# A minibinder against a large polyvalent protein associated domain

The starting design was a helical minibinder of 94 residues, set against a large polyvalent protein associated domain-containing protein from Actinomycetes. All structures, gains, losses and ties described here were computed, not measured.

Target sequence: MPNTTPAEPHVQAVKYTVNCVPEDGFDSHVFALTVEYRGDGRWGVFRNPHCCLGTDGQWSWGYSWEGGDREPETDAEWDSYHKGREAWLNEHRFDEETALKLAKQAAPSVSVNGITASEALRRRNAAAGGGAR

Starting binder sequence: SKDERKKEFKAQFVEQLKKEPINLEGLREVAEQMKAEGFPALVIGWVALSSLENSLFQVKLDGGDPEKIKQLQEMIKEAEAFVAEQEEKEARRQ

This is the structural model for those sequences.
Amino acid sequence: MPNTTPAEPHVQAVKYTVNCVPEDGFDSHVFALTVEYRGDGRWGVFRNPHCCLGTDGQWSWGYSWEGGDREPETDAEWDSYHKGREAWLNEHRFDEETALKLAKQAAPSVSVNGITASEALRRRNAAAGGGAR
Amino acid sequence: SKDERKKEFKAQFVEQLKKEPINLEGLREVAEQMKAEGFPALVIGWVALSSLENSLFQVKLDGGDPEKIKQLQEMIKEAEAFVAEQEEKEARRQ
């Protein structure tokens, strides 16, 4: 028989936000971590705007090929670029459960200019009668 | 490491953003130094955007000048556009 049956619907969560500031809290997006789907069951843990968490527990600004902005010119350079990128991705991607766990563990320690989400909220609440935003 | 160096540049961007008026030439000079040290344009854009976001957060937290808030918001939009352009170039490499 020809394959005329409609495909079964597919649902894929693609992004979670993990934040220690309540939804009605001050400027919560700067403290948020995001857990984002990257295909093949792999997720990244990101800190705004694009730092991502590695298996070594460190935040990385992304893959850096040795040639930088220069376009690879030879097959060997392209191979080095792609192999390096894949190796880097393998160190900066996790399954969903692990990514969520890591994001929850990291979120309380996120700071902006040395100020944690908890401290920012305390300062905002102390200033609430002043109308500061 | 390159990640430590990026943090140093972020601090330099933030220093220029704290000035009154914002030291636009200083920002350009930091970006040029990053380029001279071999950082890709996309990375420079991310570090600059991060610095702008941190500065906007700080100004708002301190109850700061609405005109500076507006200026920082406009600069963030420009940095986001730059980053989007560089992300498109990187997607073509991949």
């Amino acid at each position: 028989m020809p394959n005329t049956t409609p495909a079964e619907p597919h649902v894929q969560a693609v992004k979670y936000t993990v934040n220690c500031v309540p939804e009605d809290g001050f400027d919560s997006h700067v403290f948020a971590l995001t857990v984002e789907y990257r295909g093949d069951g792999r997720w990244g843990v990101f800190r705004n705007p694009h730092c991502c968490l590695g298996t070594d527990g460190q935040w990385s600004w992304g893959y850096s090929w040795e040639g930088g902005d220069r376009e690879p010119e030879t097959d060997a350079e392209w191979d080095s670029y792609h192999k390096g990128r894949e190796a880097w991705l393998n160190e900066h991607r996790f399954d969903e459960e692990t990514a969520l766990k890591l994001a929850k563990q990291a979120a309380p320690s996120v700071s902006v200019n040395g100020i944690t989400a908890s401290e920012a909220l305390r300062r905002r609440n102390a200033a609430a009668g002043g109308g500061a935003r | 490491s390159k990640d430590e160096r990026k943090k140093e540049f972020k601090a330099q961007f933030v220093e220029q953003l704290k000035k009154e008026p914002i030291n636009l030439e200083g920002l350009r000079e930091v970006a040029e130094q990053m380029k001279a040290e071999g950082f890709p344009a996309l990375v420079i854009g991310w570090v600059a955007l991060s610095s702008l976001e941190n500065s906007l957060f700080q100004v708002k937290l301190d109850g700061g000048d609405p005109e500076k808030i507006k200026q920082l918001q406009e600069m963030i939009k420009e940095a986001e556009a730059f980053v989007a352009e560089q992300e498109e170039k990187e997607a073509r490499r991949q």

Helix 3 of the binder supplied most of the interface. Its Trp46, Val47 and Ser50 gathered around target Trp61, joined by Lys6 from helix 1. Farther along, binder Asn54 and Gln58 hydrogen-bonded to target Asn113, and binder Phe57 sat in a hydrophobic patch. The binder's C-terminal end lay against the target helix bearing Trp78, Tyr81 and Arg85.

## The C-terminal contacts and the start of helix 3

The first round was E53S+E90Y. Binder Glu53 had only grazed target His29, Val30 and Asn48, while Glu90 hydrogen-bonded to target Tyr81. The verdict on the pair was reduced predicted binding, so the start remained the working design. Ser53 just reached Asn48, Tyr90 found no lasting partner, and binder Gln94 lost its hydrogen bond to target Arg85. The missing polar contacts may explain the drop, though neither substitution was tested alone.

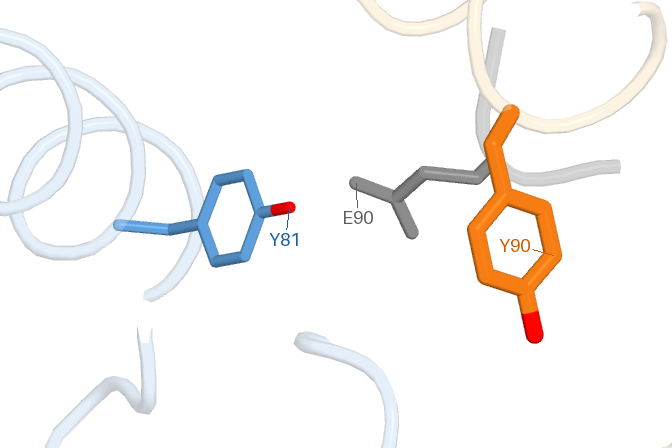
E90Y beside target Tyr81, with the old side chain in gray, the new one in orange and the target in blue. Throughout, dashed lines are the polar contacts of just the one model drawn; the text goes by what most predictions agree on, which may be fewer bonds.

Next came A41S+V43I. Binder Ala41 had a backbone hydrogen bond to target Asp69, and Val43 had no consistent contact. With both in place, the binder was predicted to hold the target more tightly, and this became the working design. Ser41 added a further hydrogen bond to Asp69, Ile43 reached target Trp61 and Gly62, and binder Pro40 settled against target Ser64. A hydroxyl suits a carboxylate and a longer aliphatic group can fill a gap, so either could have helped.

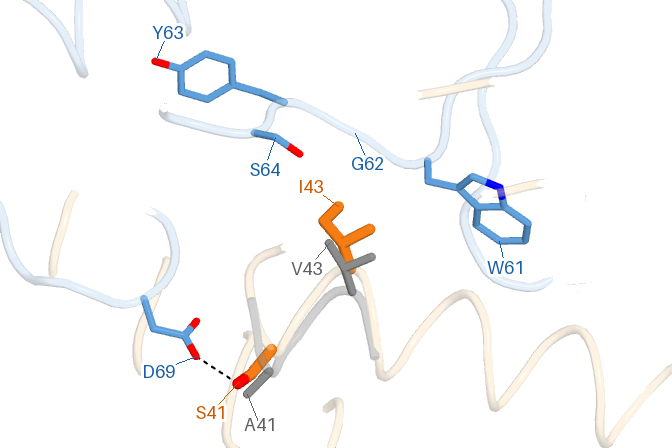
A41S and V43I near target Trp61, Gly62, Ser64 and Asp69.

Q94G removed the binder's last side chain, which had leaned on target Arg85 and hydrogen-bonded to it. Recognition of the target was expected to continue about unaltered, and the substitution was not kept. Gly94 merely brushed target His82. Chain ends are often mobile, which may be why the lost contact mattered little.

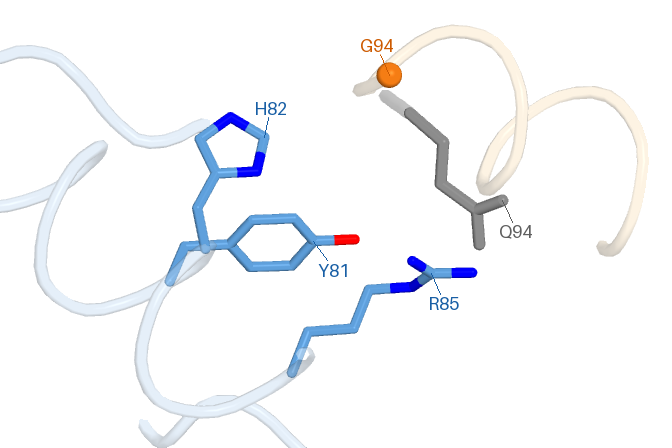
Q94G with target Tyr81, His82 and Arg85.

## The aromatic residues of helix 3

W46L replaced the binder tryptophan that rested on target His50 and Trp61. When it was introduced, modelled binding was essentially unchanged, and Trp46 stayed. Leucine touched the same two residues, and binder Glu53 gained contact with target Asn48. A smaller hydrophobic group apparently covered this surface well enough.

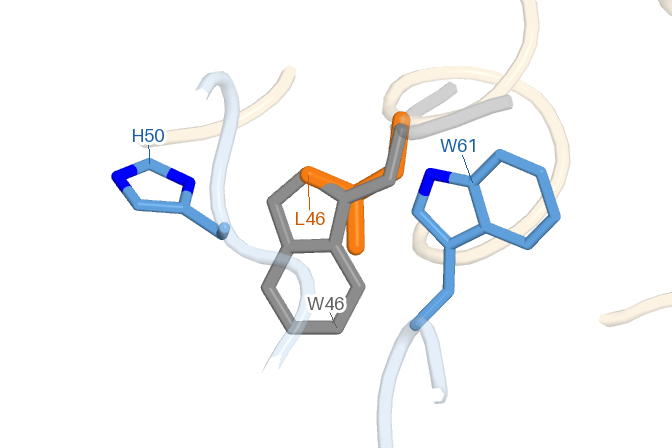
W46L against target His50 and Trp61.

F57N changed the binder residue surrounded by target Phe26, Val30, Phe31, Val112 and Ala120. It was a large setback for predicted binding and was dropped. Asn57 reached only the two valines, and binder Leu61 lost its hold on target Ile115 and Arg123. A short polar amide probably could not fill the greasy hollow that the phenyl ring had occupied.

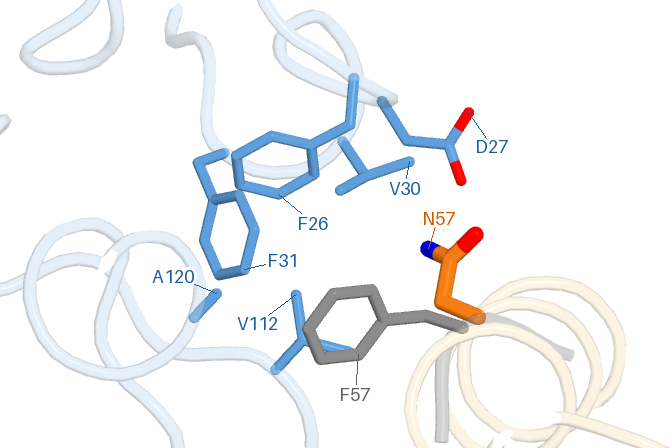
F57N among target Phe26, Val30, Phe31, Val112 and Ala120.

## The middle of helix 3 and the end of helix 4

In S50V+R93V, the binder's original serine had lain against target Pro49 and Trp61. The arginine had lain along target Trp78 and Tyr81 while hydrogen-bonding to the target backbone from Gly68 to Arg70. The computed verdict was reduced binding, and the pair was set aside. Val50 kept the serine's neighbours, but Val93 touched only target Glu71, and binder Glu90 and Gln94 lost their hydrogen bonds. Valine lacks arginine's reach and side-chain donors, a plausible cause, although position 50 may have contributed.

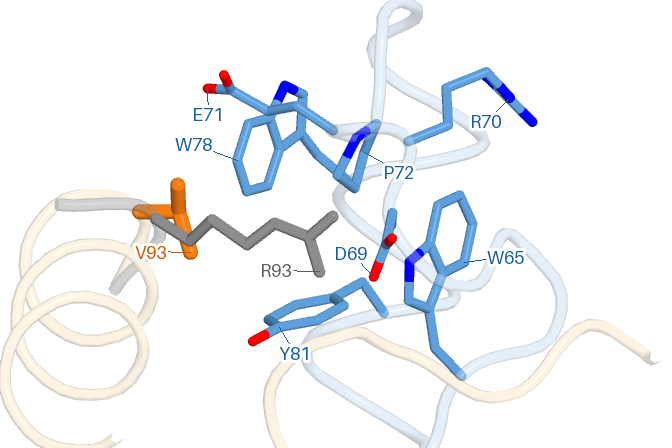
R93V with target Asp69, Arg70, Glu71, Trp78 and Tyr81.

## Around target Asn113 and Arg123

Q58R altered the binder glutamine that hydrogen-bonded to target Asn113. The variant was predicted to bind about as before and was not carried forward. Arg58 made only glancing contact with Asn113, suggesting that this hydrogen bond was dispensable.

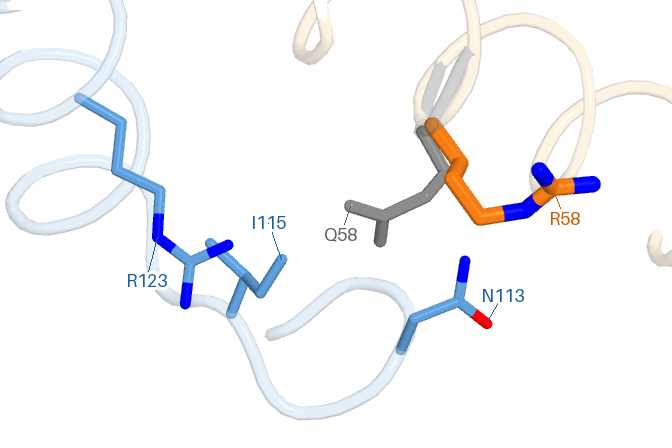
Q58R near target Asn113, Ile115 and Arg123.

E53H+L61R followed. In the working design, binder Glu53 hydrogen-bonded to target His29, and Leu61 nestled against target Ile115, Ala120 and Arg123. Recognition was expected to deteriorate with this pair, so neither was kept. His53 only skimmed target Asn48, while Arg61 retained Ile115 but brought its positive charge close to Arg123. Repulsion, the lost hydrogen bond or both could have been responsible.

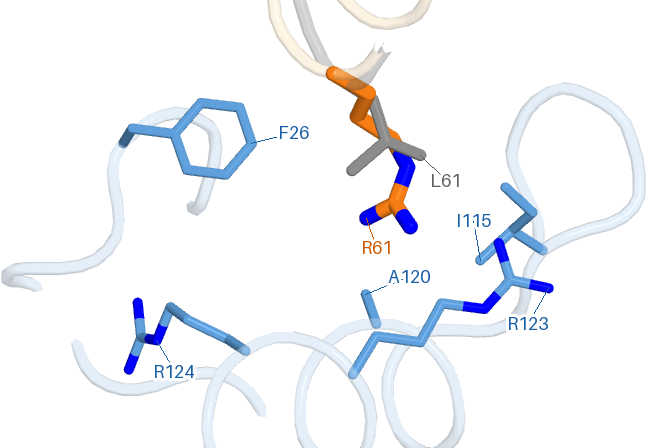
L61R with target Phe26, Ile115, Ala120 and Arg123.

K6F+N54F put in two aromatic rings. Binder Lys6 had touched target Trp61, and Asn54 had sat on target Val112 with a backbone hydrogen bond to Asn113. When the pair entered the working design, predicted binding was greatly weakened, and it was discarded. Phe6 still met Trp61. Phe54 contacted target Val112, Asn113 and Ile115 without the hydrogen bond. Elsewhere, binder Pro40 and Leu49 lost contacts while Leu42 and Trp46 gained some, suggesting that bulk at one or both sites had shifted the binder.

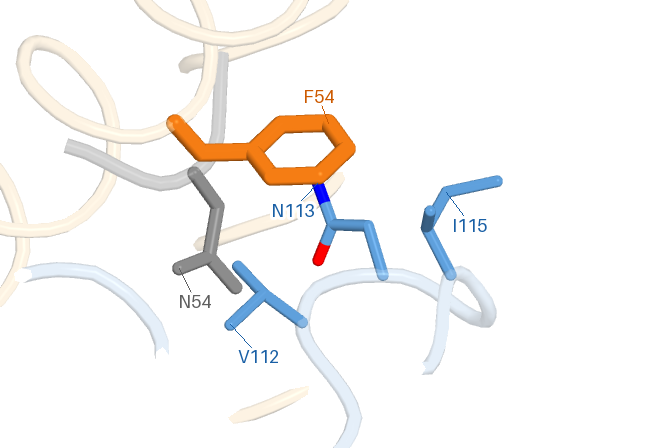
N54F beside target Val112, Asn113 and Ile115.

W46Y+L61I exchanged the binder tryptophan on target His50 and Trp61 and the leucine on target Ile115, Ala120 and Arg123. In this binder it was a neutral change for modelled binding, and the working design stood. Tyr46 kept both partners, and Ile61 kept all but Ile115. Both sites seemed to accept side chains of similar character.

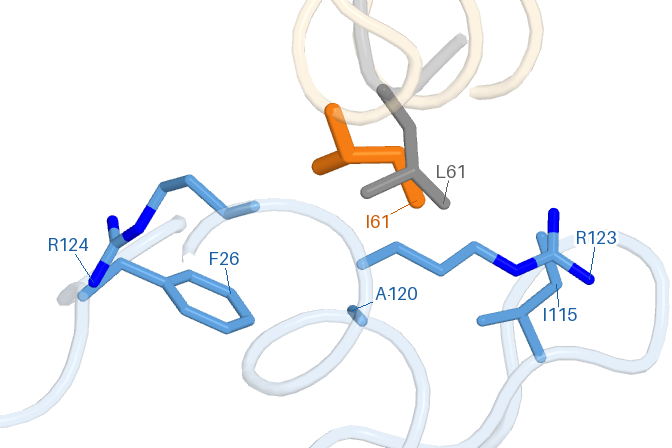
L61I with target Phe26, Ile115, Ala120 and Arg123.

## The edges of the interface

Q94D returned to the binder's terminal glutamine and its hydrogen bond with target Arg85. The verdict was essentially unchanged predicted binding, and Gln94 remained. Asp94 formed a salt bridge with Arg85, while binder Arg93 lost its bond to the backbone of target Gly68. These may have cancelled out, or an ion pair at the chain end may simply have been worth little.

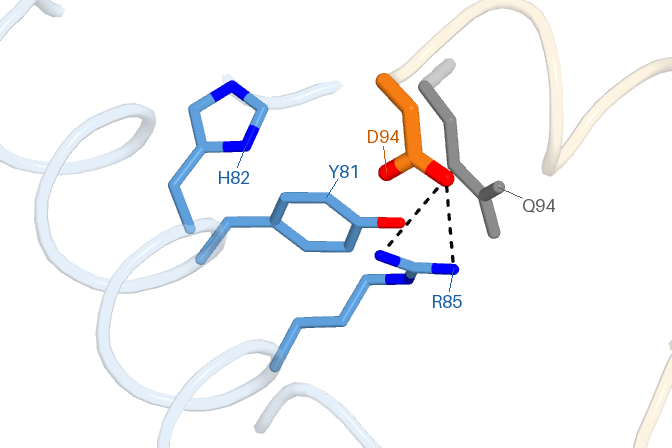
Q94D with target Tyr81, His82 and Arg85.

I43V+L49V shortened two binder side chains, Ile43 on target Trp61 and Gly62, and Leu49 on target Pro49. With both made, the binder was computed to bind much as before, and neither was retained. Val43 only grazed target Ser64, Val49 still met Pro49, and binder Phe57 picked up target Asp27. This hinted that Ser41 had mattered more than Ile43 in the second round, though the accompanying L49V left that uncertain.

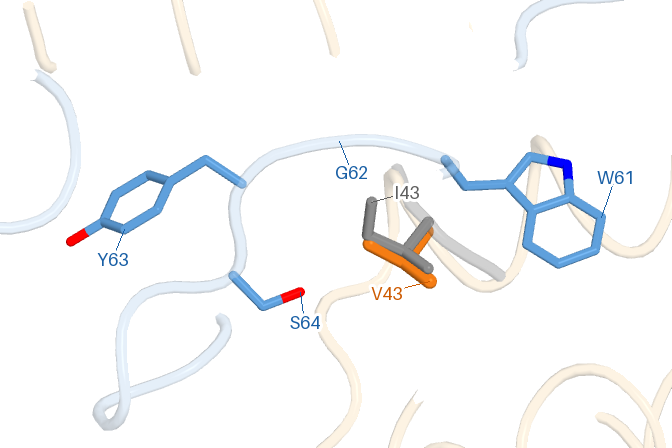
I43V along target Trp61, Gly62, Tyr63 and Ser64.

## Helix 1 and the surroundings of target Trp61

V14Y enlarged a residue of binder helix 1 that had made no stable contact with the target. Recognition was predicted to improve, and the substitution joined the working design. Tyr14 lay against target Asn113 and hydrogen-bonded to it. The long ring with its polar tip probably spanned a gap that valine could not.

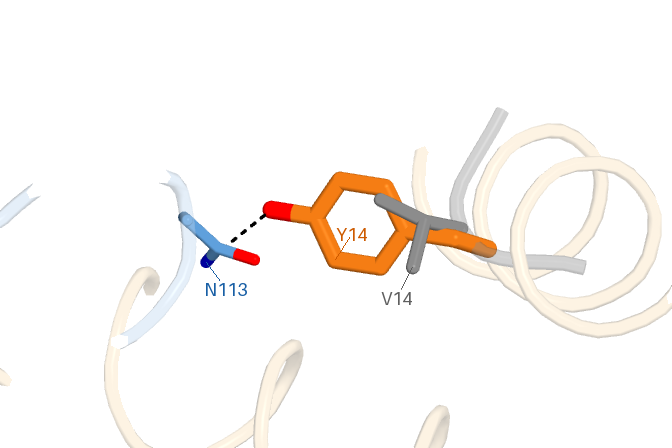
V14Y and target Asn113.

K6A trimmed the binder lysine lying on target Trp61. When it was introduced, computed binding improved, and it too was carried forward. Ala6 still touched Trp61, binder Lys2 now hydrogen-bonded to target Ser64, and binder Asp3 met and hydrogen-bonded to target Ser60. The smaller side chain likely let the start of helix 1 settle closer.

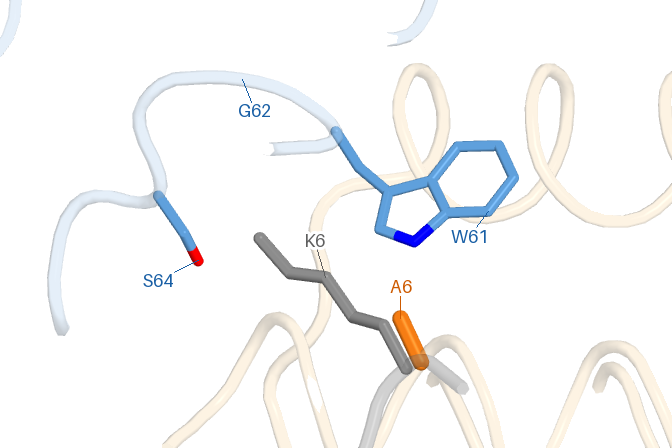
K6A near target Trp61, Gly62 and Ser64.

S41N+S50I replaced two binder serines, the first hydrogen-bonded to target Asp69 and the second tucked against target Pro49 and Trp61. The pair was a setback for predicted binding and was left out. Both new residues kept those interactions, and Asn41 added packing against Asp69. However, binder Pro40 and Ile43 lost target Ser64, and binder Phe57 lost target Phe26. Extra volume at either site may have nudged helix 3 out of position.

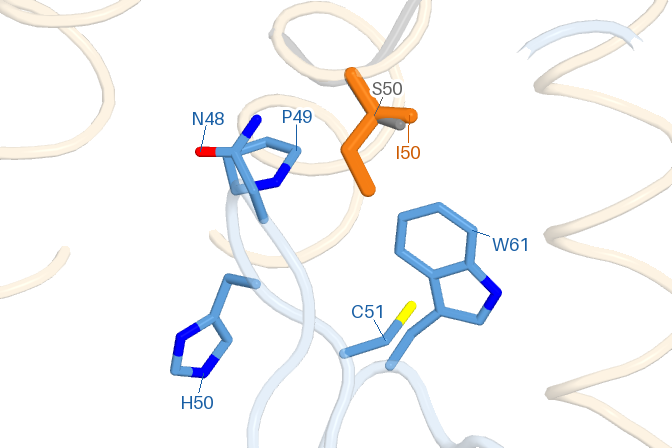
S50I among target Asn48, Pro49, His50 and Trp61.

A6Y+S50W changed two binder residues that both touched target Trp61, with Ser50 also meeting target Pro49. The verdict was sharply reduced modelled binding, and the working design stayed as it was. The rings kept the same neighbours, but binder Asp3 lost its contacts with target Ser60 and its hydrogen bond to the backbone of Trp61. One or both rings probably propped the surfaces apart.

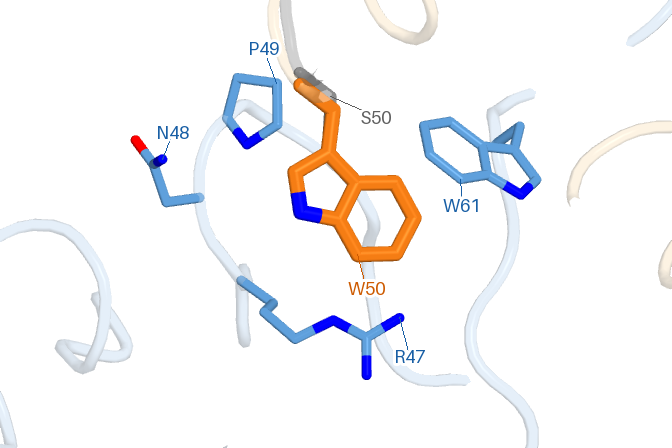
S50W with target Arg47, Asn48, Pro49 and Trp61.

## The whole interface

The best design carried K6A+V14Y+A41S+V43I. It was predicted to bind far better than the start, and its interface was modelled with confidence.

Final binder sequence: SKDERAKEFKAQFYEQLKKEPINLEGLREVAEQMKAEGFPSLIIGWVALSSLENSLFQVKLDGGDPEKIKQLQEMIKEAEAFVAEQEEKEARRQ

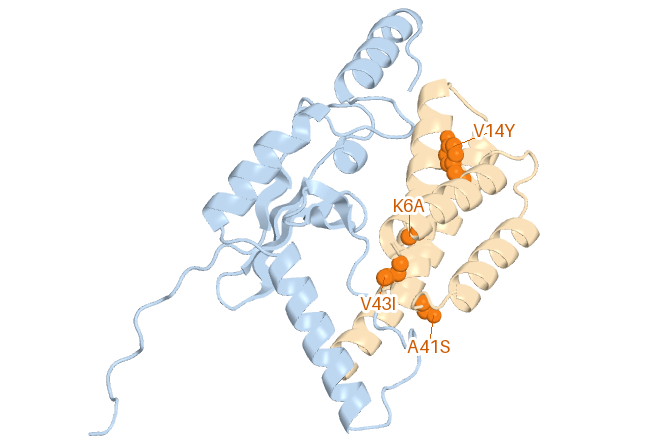
The final complex, with the target in pale blue, the binder in pale orange and the side chains that differ from the start as orange spheres.

The predictions favor a large hydrophobic residue, here phenylalanine, at binder position 57 to fill the patch around target Phe26, Val30 and Phe31. They also favor tyrosine at binder position 14 to reach target Asn113, and a small residue such as alanine at position 6 beside target Trp61. Each of these preferences rested on a single substitution.

With less certainty, because the evidence came from pairs, they favor binder Ser41 bonding to target Asp69, a compact Ser50, and Asn54 beside target Asn113. The same holds for an aliphatic residue at binder position 61, and for binder Glu90 and Arg93 against target Tyr81 and its surroundings. Binder position 46 accepted leucine or tyrosine, and positions 43, 49, 58 and 94 tolerated the alternatives tried.

The predictions argue against a small polar residue at binder position 57 and, more tentatively, against added bulk at 6, 50 or 54, a short side chain at 93, and positive charge next to target Arg123.